Scientist: The binder covers a patch of exposed strand, with flanking helices and loops, on ribosomal RNA small subunit methyltransferase D from Cellvibrionales.

The target sequence is: MKTSNRIRIIGGHWRSRHLRFAPTKSLRPSGDRTRERVFNWLREKIIGAQCIDLFAGSGALAFEALSRGAKSCLAVDNDPQTIGWLRYNSNRLRAQNLTIVESDSCLLVAKPPMQPANIVFLDPPFNTYSITELCQELETQQWLLPEAMIYVESSRTEADLCTPENWMLWRHKITGRVDIRLYRRSGTKP

The starting nanobody is: QVQLVESGGGLVQAGGSLRLSCAASGYTGSIKAAGWFRQAPGKEREGVAAMLFILGFTLYADSVKGRFTISRDKGKNTVYLQMDSLKPEDTATYYCAAGTTFSLRDEYDQWGQGTQVTVSS

Co-folded model of the target and the binder:
């Protein structure tokens, strides 16, 4: 049976619970296999982490992070329907450590945060944002702790990604049309 | 278990100013954002201003940008709306809202009872 507006939480204390999202198709949830891989990569970093999901969509990454023991997560999206469903899912799961932010992520990261993050998820709609500019802004505006992990999901056909020099590509996988990268940040610039 | 109480409303002439306060009491540890909404007779309630506490971000409705300012007293669990250059069309009941979602739309869990603002021409 297929439910096109549902996505499963894979691990952690919400394992097998489902997230609902808007029936219309502006959303592209990460696939189960991709999420499983990403969180296997993050297994030793996720406990107690302060996370940000800059293009939350269905919340698949944000809720998975919290389910697996993240301390907190900011879930950002600029679509009103998406925000409504994020709030619905948060209430159903009683997610006390999720903050939902209706904002454009470019505007959000252009200001420095009060507290930087351990893990940032960058999964924008393909070909809609300059991922390079977002990565540079995260570094310039001090959004990242030393040794922070930055997850980037993009289309294989997008322009080459240029990240700050103090970010080391730590994991990389290309699957079909999707390119996923996990970077580790150094707190010291070259 | 959070209670929100607005104050500071009243009658003011066009061009004047008012400052609304929203005091929160009870269990406030889960509140991450606050907003001000207003409802004029015969109209739907609309968002006016919002603030995300952790980042200090603010949003304003286009109709009040440059005239209204939302702010917060960190120590008093109180959010303010400074309203300057008031116009008759600002006449409405003003509501404070709070919750875990930062938005200009009705995405808040807790609401005050409202305070009346009347702007005479």
């Amino acid at each position: 049976m297929k439910t096109s507006n549902r996505i499963r939480i894979i691990g952690g204390h919400w394992r097998s619970r489902h997230l609902r999202f808007a029936p219309t198709k502006s959303l592209r949830p990460s696939g189960d296999r991709t999420r499983e891989r990403v969180f296997n990569w993050l297994r030793e970093k996720i406990i107690g982490a302060q996370c940000i999901d800059l293009f939350a969509g269905s919340g698949a990454l944000a809720f998975e992070a919290l389910s697996r023991g993240a301390k907190s997560c900011l879930a950002v999206d600029n679509d009103p329907q998406t925000i409504g469903w994020l709030r619905y899912n948060s209430n159903r799961l009683r997610a006390q450590n999720l903050t939902i932010v209706e904002s454009d992520s470019c505007l959000l990261v252009a200001k420095p945060p009060m507290q930087p993050a351990n893990i940032v998820f960058l999964d924008p709609p393909f070909n809609t944002y300059s991922i390079t500019e977002l990565c540079q802004e995260l570094e310039t505006q001090q959004w990242l702790l030393p040794e922070a992990m930055i997850y980037v999901e993009s289309s294989r056909t997008e322009a080459d990604l240029c990240t700050p020099e103090n970010w080391m590509l730590w994991r990389h996988k290309i699957t079909g049309r999707v390119d996923i990268r996990l970077y580790r940040r150094s707190g010291t610039k070259p | 278990q959070v209670q929100l109480v607005e104050s500071g409303g009243g009658l003011v002439q066009a061009g004047g100013s008012l400052r609304l306060s929203c005091a929160a009491s009870g269990y406030t540890g889960s509140i991450k954002a606050a907003g001000w909404f207003r409802q004029a007779p015969g109209k739907e309630r609309e968002g006016v201003a919002a603030m995300l506490f952790i980042l200090g971000f603010t949003l304003y409705a286009d109709s009040v940008k440059g005239r209204f300012t939302i702010s917060r007293d960190k120590g008093k669990n109180t959010v303010y709306l400074q309203m300057d250059s008031l116009k008759p069309e600002d006449t409405a009941t003003y509501y404070c809202a709070a919750g875990t979602t930062f938005s200009l739309r009705d995405e808040y869990d807790q609401w005050g009872q409202g305070t009346q603002v009347t702007v005479s021409s």

Colleague: Numbering runs sequentially along each chain, without an antibody scheme. Plausible as they may be, all these structures and binding effects are predictions, not measurements.

Scientist: The first round is L52F+L55A+T100V. Binder Leu52 rests on target Val101, binder Leu55 on target Leu108, Pro113 and Trp143, and binder Thr100 pairs backbones with target Ile100. Does this strengthen binding?

Colleague: No, predicted binding weakens sharply, and no reliable pose emerges. Alanine may underfill the hydrophobic patch, or phenylalanine may crowd its neighbors.

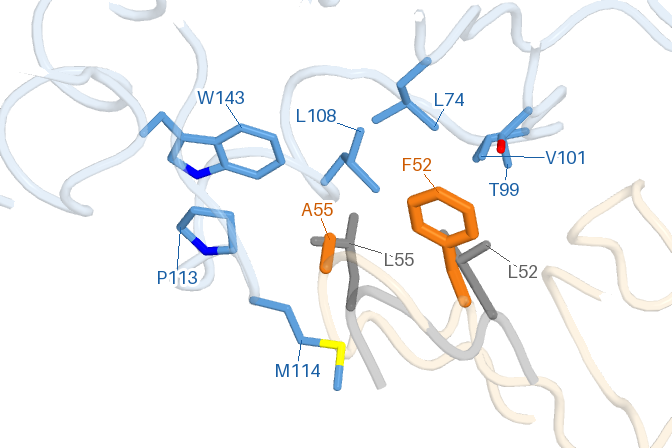
L55A and L52F near target Val101, Pro113 and Trp143, with old side chains gray, new ones orange and target residues blue. Only one of the repeated predictions is pictured each time, with dashes for its possible hydrogen bonds; the text follows the consensus of the predictions, so the two can differ.

Scientist: Next is T100E+R105S. Besides binder Thr100's backbone bond, this involves binder Arg105, which hydrogen-bonds to target Pro80's backbone and forms a salt bridge with target Glu102. Your verdict?

Colleague: Strongly detrimental in the prediction, with the binder's placement uncertain. Serine has neither arginine's reach nor its charge, though the added glutamate could also contribute.

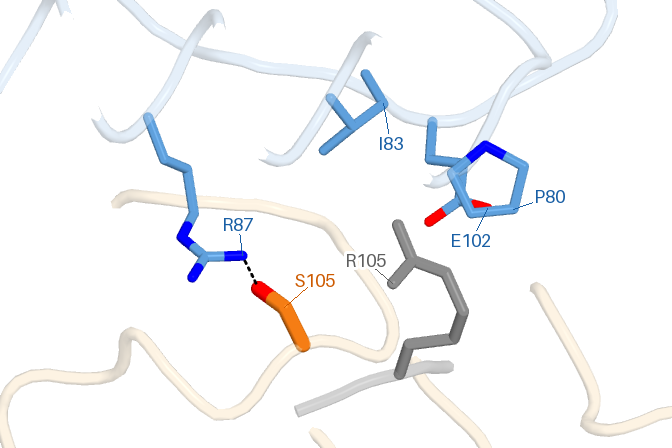
R105S beside target Pro80 and Glu102.

Scientist: Tell me whether R105W+Y108I affects binding. Binder Arg105 holds target Pro80 and Glu102, while binder Tyr108 hydrogen-bonds through its backbone to target Arg87.

Colleague: It seems to: modelled binding falls steeply, leaving no trustworthy pose. Tryptophan offers bulk but cannot form the salt bridge, a plausible cause.

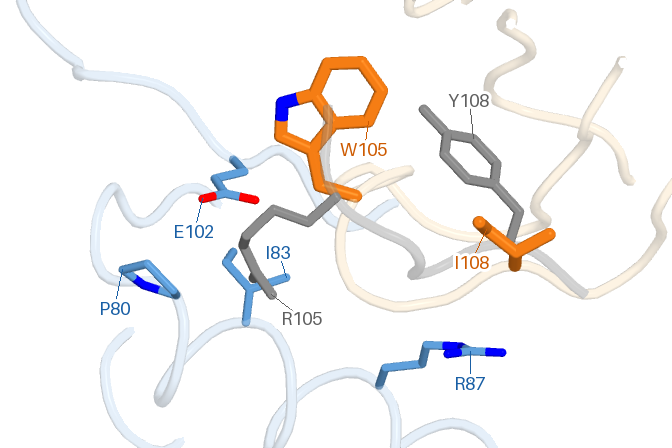
R105W and Y108I, overlaid on the earlier pose, near target Pro80, Arg87 and Glu102.

Scientist: In F57L+D106L+E107D, binder Phe57 lies against target Leu108 and Lys111. Binder Asp106 grazes target Arg87, and binder Glu107 forms a salt bridge with it while touching target Ile83. Tighter or looser?

Colleague: Much looser, by prediction, with no settled pose. Losing the aromatic ring or shortening the side chain at 107 could reduce packing, but the effects can't be separated.

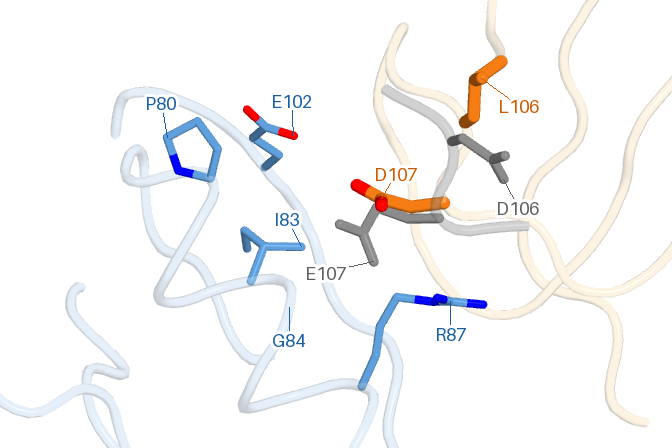
E107D and D106L near target Ile83 and Arg87.

Scientist: Does L55D+S103D improve on the starting design? Binder Leu55 sits on the patch around target Trp143, and binder Ser103 hydrogen-bonds to target Glu102.

Colleague: No, computed binding is far weaker and the pose unresolved. Both aspartates look ill suited: one brings charge to a greasy surface, and the other would face another acid.

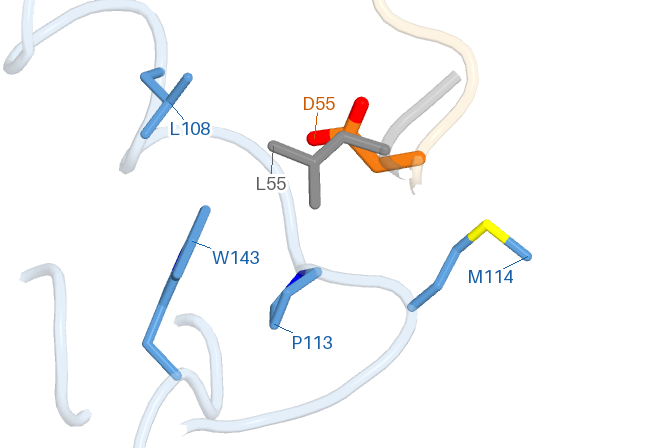
L55D, overlaid on the earlier pose, near target Leu108, Pro113 and Trp143.

Scientist: What is the verdict on I54T+T101P+E107Q? Binder Ile54 brushes target Met114, binder Thr101 leans on target Ile100, and binder Glu107 pairs with target Arg87.

Colleague: Heavily detrimental, as modelled, without a dependable pose. Proline restricts the backbone and might distort the stretch of CDR3 that pairs with the target's strand.

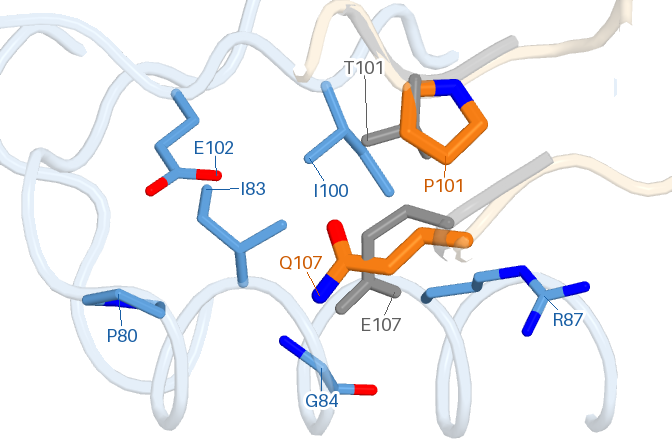
E107Q and T101P near target Ile83, Arg87 and Ile100.

Scientist: Then comes F102R+S103E+E107M. Binder Phe102 covers target Val101 and makes backbone bonds to target Ile100 and Glu102. Binder Ser103 contacts that glutamate, and binder Glu107 contacts target Arg87. Is binding affected?

Colleague: Apparently so: it is predicted to weaken greatly, and no convincing pose appears. Arginine is probably a poor cover for valine, and the new glutamate may repel target Glu102.

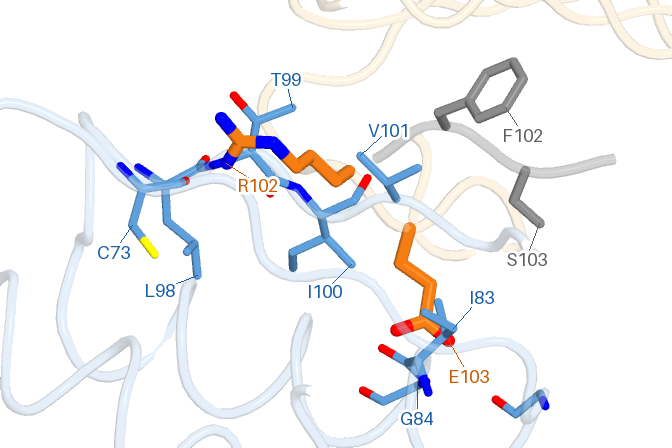
F102R and S103E, overlaid on the earlier pose, near target Ile100 and Val101.

Scientist: With F53L+R105D, binder Phe53 only skims target Met114, while binder Arg105 has its salt bridge to target Glu102. Is this variant tighter or looser?

Colleague: Far looser in the model, with no clear placement. Reversing the charge at 105 is the likelier cause, since attraction would become repulsion.

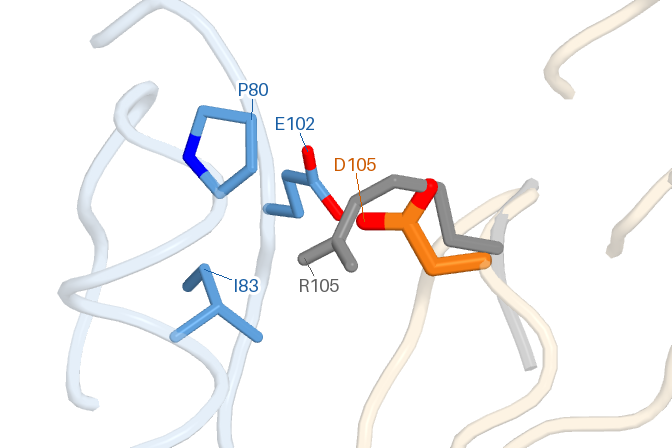
R105D, overlaid on the earlier pose, near target Pro80 and Glu102.

Scientist: Binder Lys32 rests against target Thr99, and binder Phe57 against target Leu108 and Lys111. Does K32L+F57E bring stronger binding?

Colleague: No, expected binding drops markedly, and the pose is uncertain. Glutamate could in principle pair with the target's lysine, but probably cannot replace a ring lying on leucine. The substitution at 32 may cost something too.

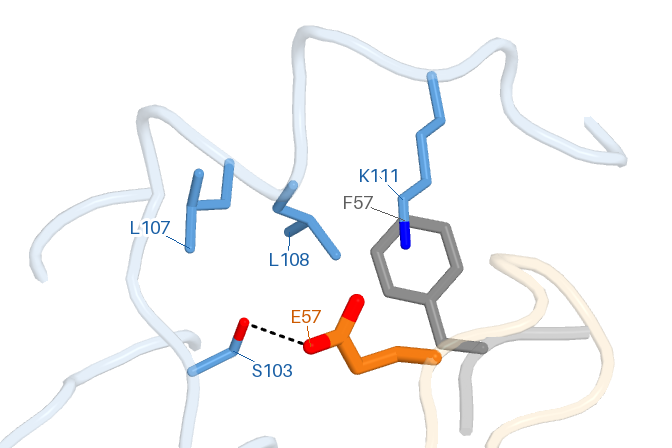
F57E near target Leu107, Leu108 and Lys111.

Scientist: Your verdict on L55V+T100I+Y108W? Binder Leu55 touches target Leu108, Pro113 and Trp143. Binder Thr100 and Tyr108 use their backbones to bond with target Ile100 and Arg87, respectively.

Colleague: Beneficial in the prediction, so this becomes the current lead. Binder Val55 keeps target Pro113 and Trp143 but loses Leu108. The backbone bond at 100 survives, while binder Trp108 scarcely reaches target Arg87. Binder Leu52 now meets target Leu74, binder Phe57 meets target Leu107, and binder Glu107 sits near the like charge of target Glu102. Resettled hydrophobic packing may explain the gain, though no single substitution can claim it.

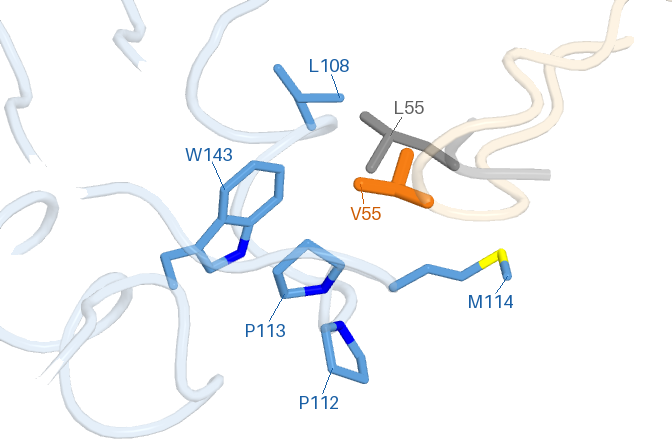
L55V near target Leu108, Pro113 and Trp143.

Scientist: On that lead, tell me whether R105S+W108L matters. Binder Arg105 still engages target Pro80 and Glu102, and binder Trp108 is marginal at the interface.

Colleague: It seems to: predicted binding is much weaker, with no reliable pose. Losing the arginine is the common thread with earlier rounds, although a ring at 108 might also support the loop.

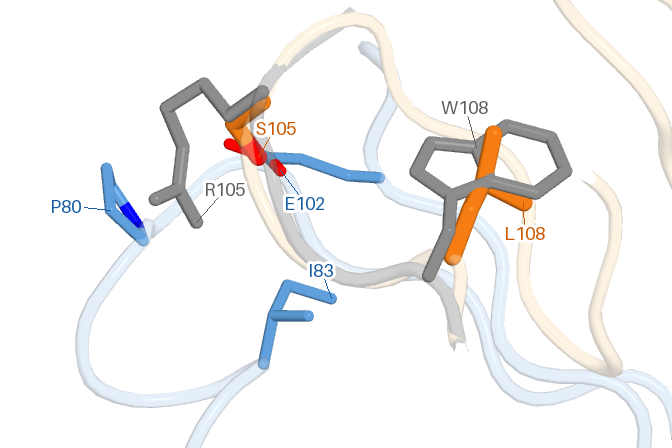
R105S and W108L, overlaid on the earlier pose, near target Pro80 and Glu102.

Scientist: In S103G+E107A+D109G, binder Ser103 bonds to target Glu102, while binder Glu107 and Asp109 both form salt bridges with target Arg87. Tighter or looser than the current lead?

Colleague: Considerably looser, as computed, and the pose is undetermined. Several polar side chains disappear together, and two glycines may make CDR3 too flexible.

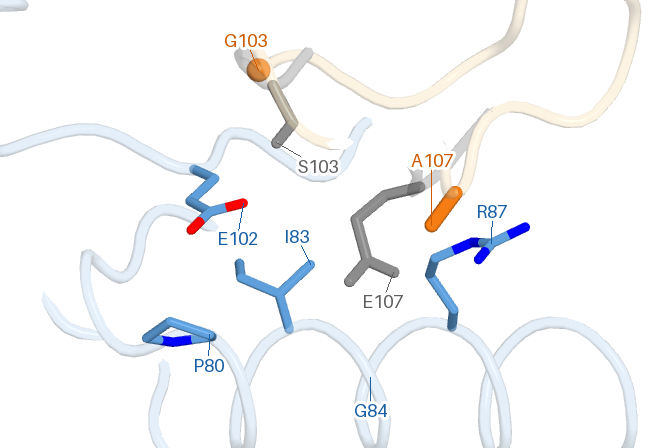
E107A and S103G, overlaid on the earlier pose, near target Arg87 and Glu102.

Scientist: Does T101G+E107N strengthen binding? Binder Thr101 now touches target Arg87 and Ile100, and binder Glu107 lies against target Ile83 and Arg87.

Colleague: No, modelled binding weakens severely, without a credible pose. Glycine removes a packing side chain, and asparagine may be too short to cover the target's helix.

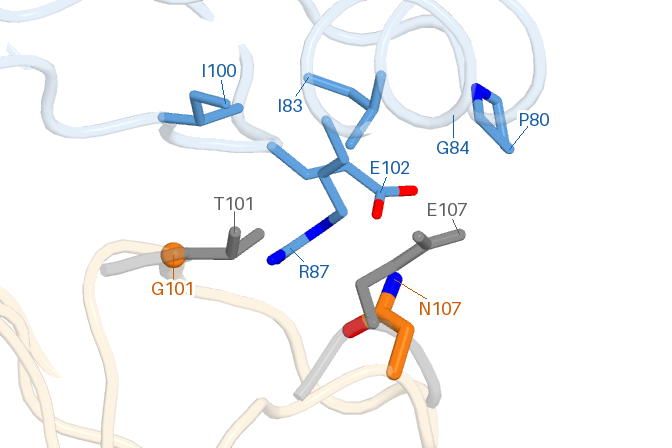
E107N and T101G near target Ile83, Arg87 and Ile100.

Scientist: What about I100T+E107R? Binder Ile100 pairs backbones with the target's own Ile100. Binder Glu107 has its salt bridge to target Arg87 but sits close to target Glu102.

Colleague: It is predicted to be beneficial and becomes the current lead. Binder Arg107 forms a salt bridge with target Glu102, bonds to target Pro80's backbone and keeps Ile83, despite the like charge of nearby Arg87. Binder Thr101 gains a hydrogen bond to target Arg87. The restored Thr100 only grazes the strand, and binder Leu52 leaves target Leu74. The new charge pairing is a plausible reason, and suggests that losing the acid at 107 wasn't itself the earlier problem.

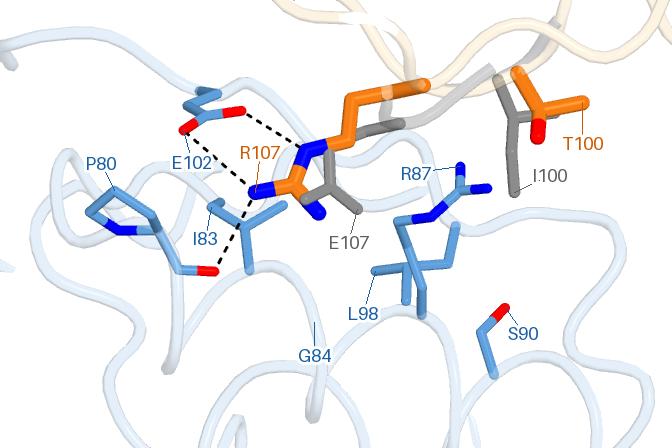
E107R and I100T near target Pro80, Arg87, Leu98 and Glu102.

Scientist: Tell me whether T101Q+F102G changes binding. Binder Thr101 contacts target Arg87 and Ile100, while binder Phe102 pairs with the strand and covers target Val101.

Colleague: It appears to: computed binding declines drastically, with no dependable pose. Glycine can still make backbone bonds, but it would expose the valine and might loosen the pairing. Glutamine's share is unknown.

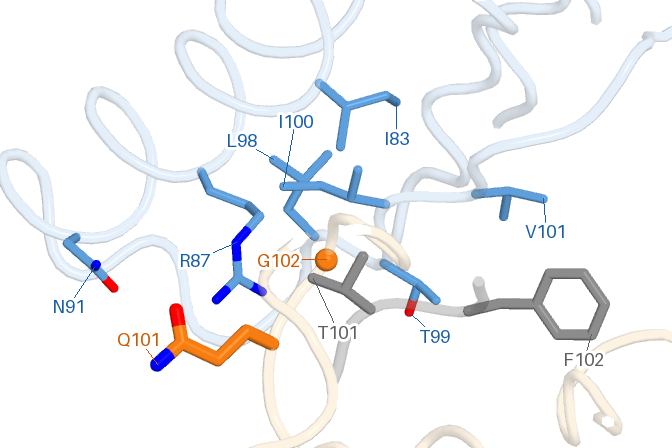
F102G and T101Q, overlaid on the earlier pose, near target Arg87, Ile100 and Val101.

Scientist: In T101I+W108Y, binder Thr101 hydrogen-bonds to target Arg87 and rests on target Ile100, while binder Trp108 has no lasting contact. Tighter or looser than the current lead?

Colleague: Tighter, by prediction, and both substitutions are kept. Binder Ile101 gives up the hydrogen bond but lies against both target residues, and the restored Tyr108 makes no steady contact. Binder Lys32 bonds to target Leu98's backbone, binder Phe57 and Thr58 engage target Lys111, and binder Arg107 stops packing against target Arg87. Isoleucine keeps threonine's branched shape with more hydrophobic surface, which may suit this spot, though its effect isn't isolated.

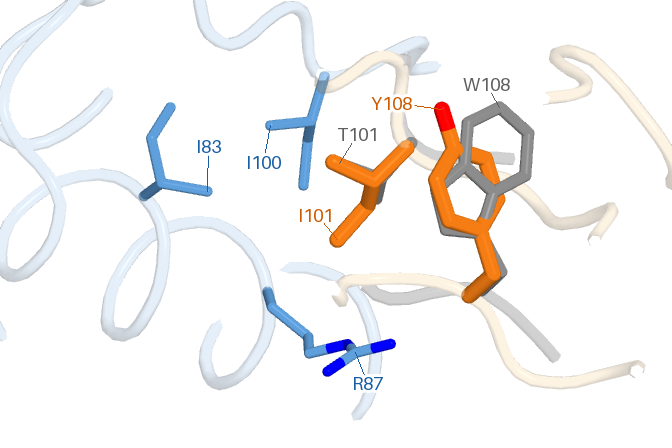
T101I and W108Y with target Ile83, Arg87 and Ile100.

Scientist: Which design is best overall?

Colleague: That last one, which differs from the start by L55V+T101I+E107R. It has a confidently modelled interface and is predicted to bind far better than the starting nanobody.

Its sequence is: QVQLVESGGGLVQAGGSLRLSCAASGYTGSIKAAGWFRQAPGKEREGVAAMLFIVGFTLYADSVKGRFTISRDKGKNTVYLQMDSLKPEDTATYYCAAGTIFSLRDRYDQWGQGTQVTVSS

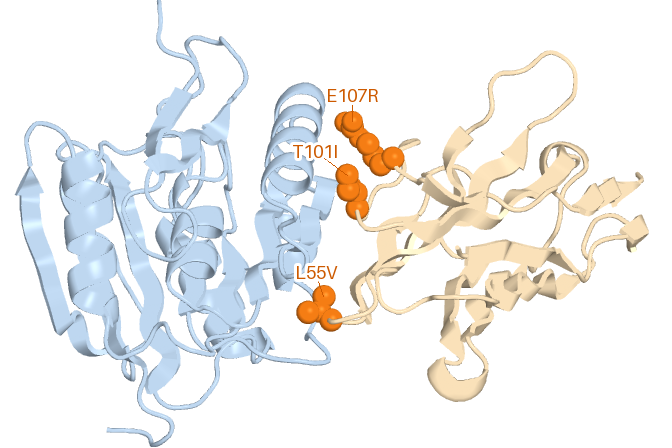
The final complex, with the target pale blue, the binder pale orange and side chains that differ from the start as orange spheres.

Scientist: So what does this target want from a binder?

Colleague: The predictions favor a CDR3 that pairs with the exposed strand. Binder Phe102 makes the backbone bonds and covers target Val101, with a branched hydrophobe at 101 against target Ile100 and Arg87. Around target Glu102 they favor a small hydrogen-bond donor at 103 and arginines at 105 and 107, while binder Asp109 pairs with target Arg87.

In CDR2 they favor hydrophobic side chains: leucine at 52 on target Val101, valine at 55 on target Pro113 and Trp143, and phenylalanine at 57 on target Leu107, Leu108 and Lys111. In CDR1, binder Lys32 reaches the target's backbone at Gln96 and Leu98.

They disfavor acids facing target Glu102 or the hydrophobic patch, glycine or proline in the pairing stretch, and replacing binder Arg105, Phe57 or Phe102. Every substitution came with others, so these preferences for individual positions remain inferences.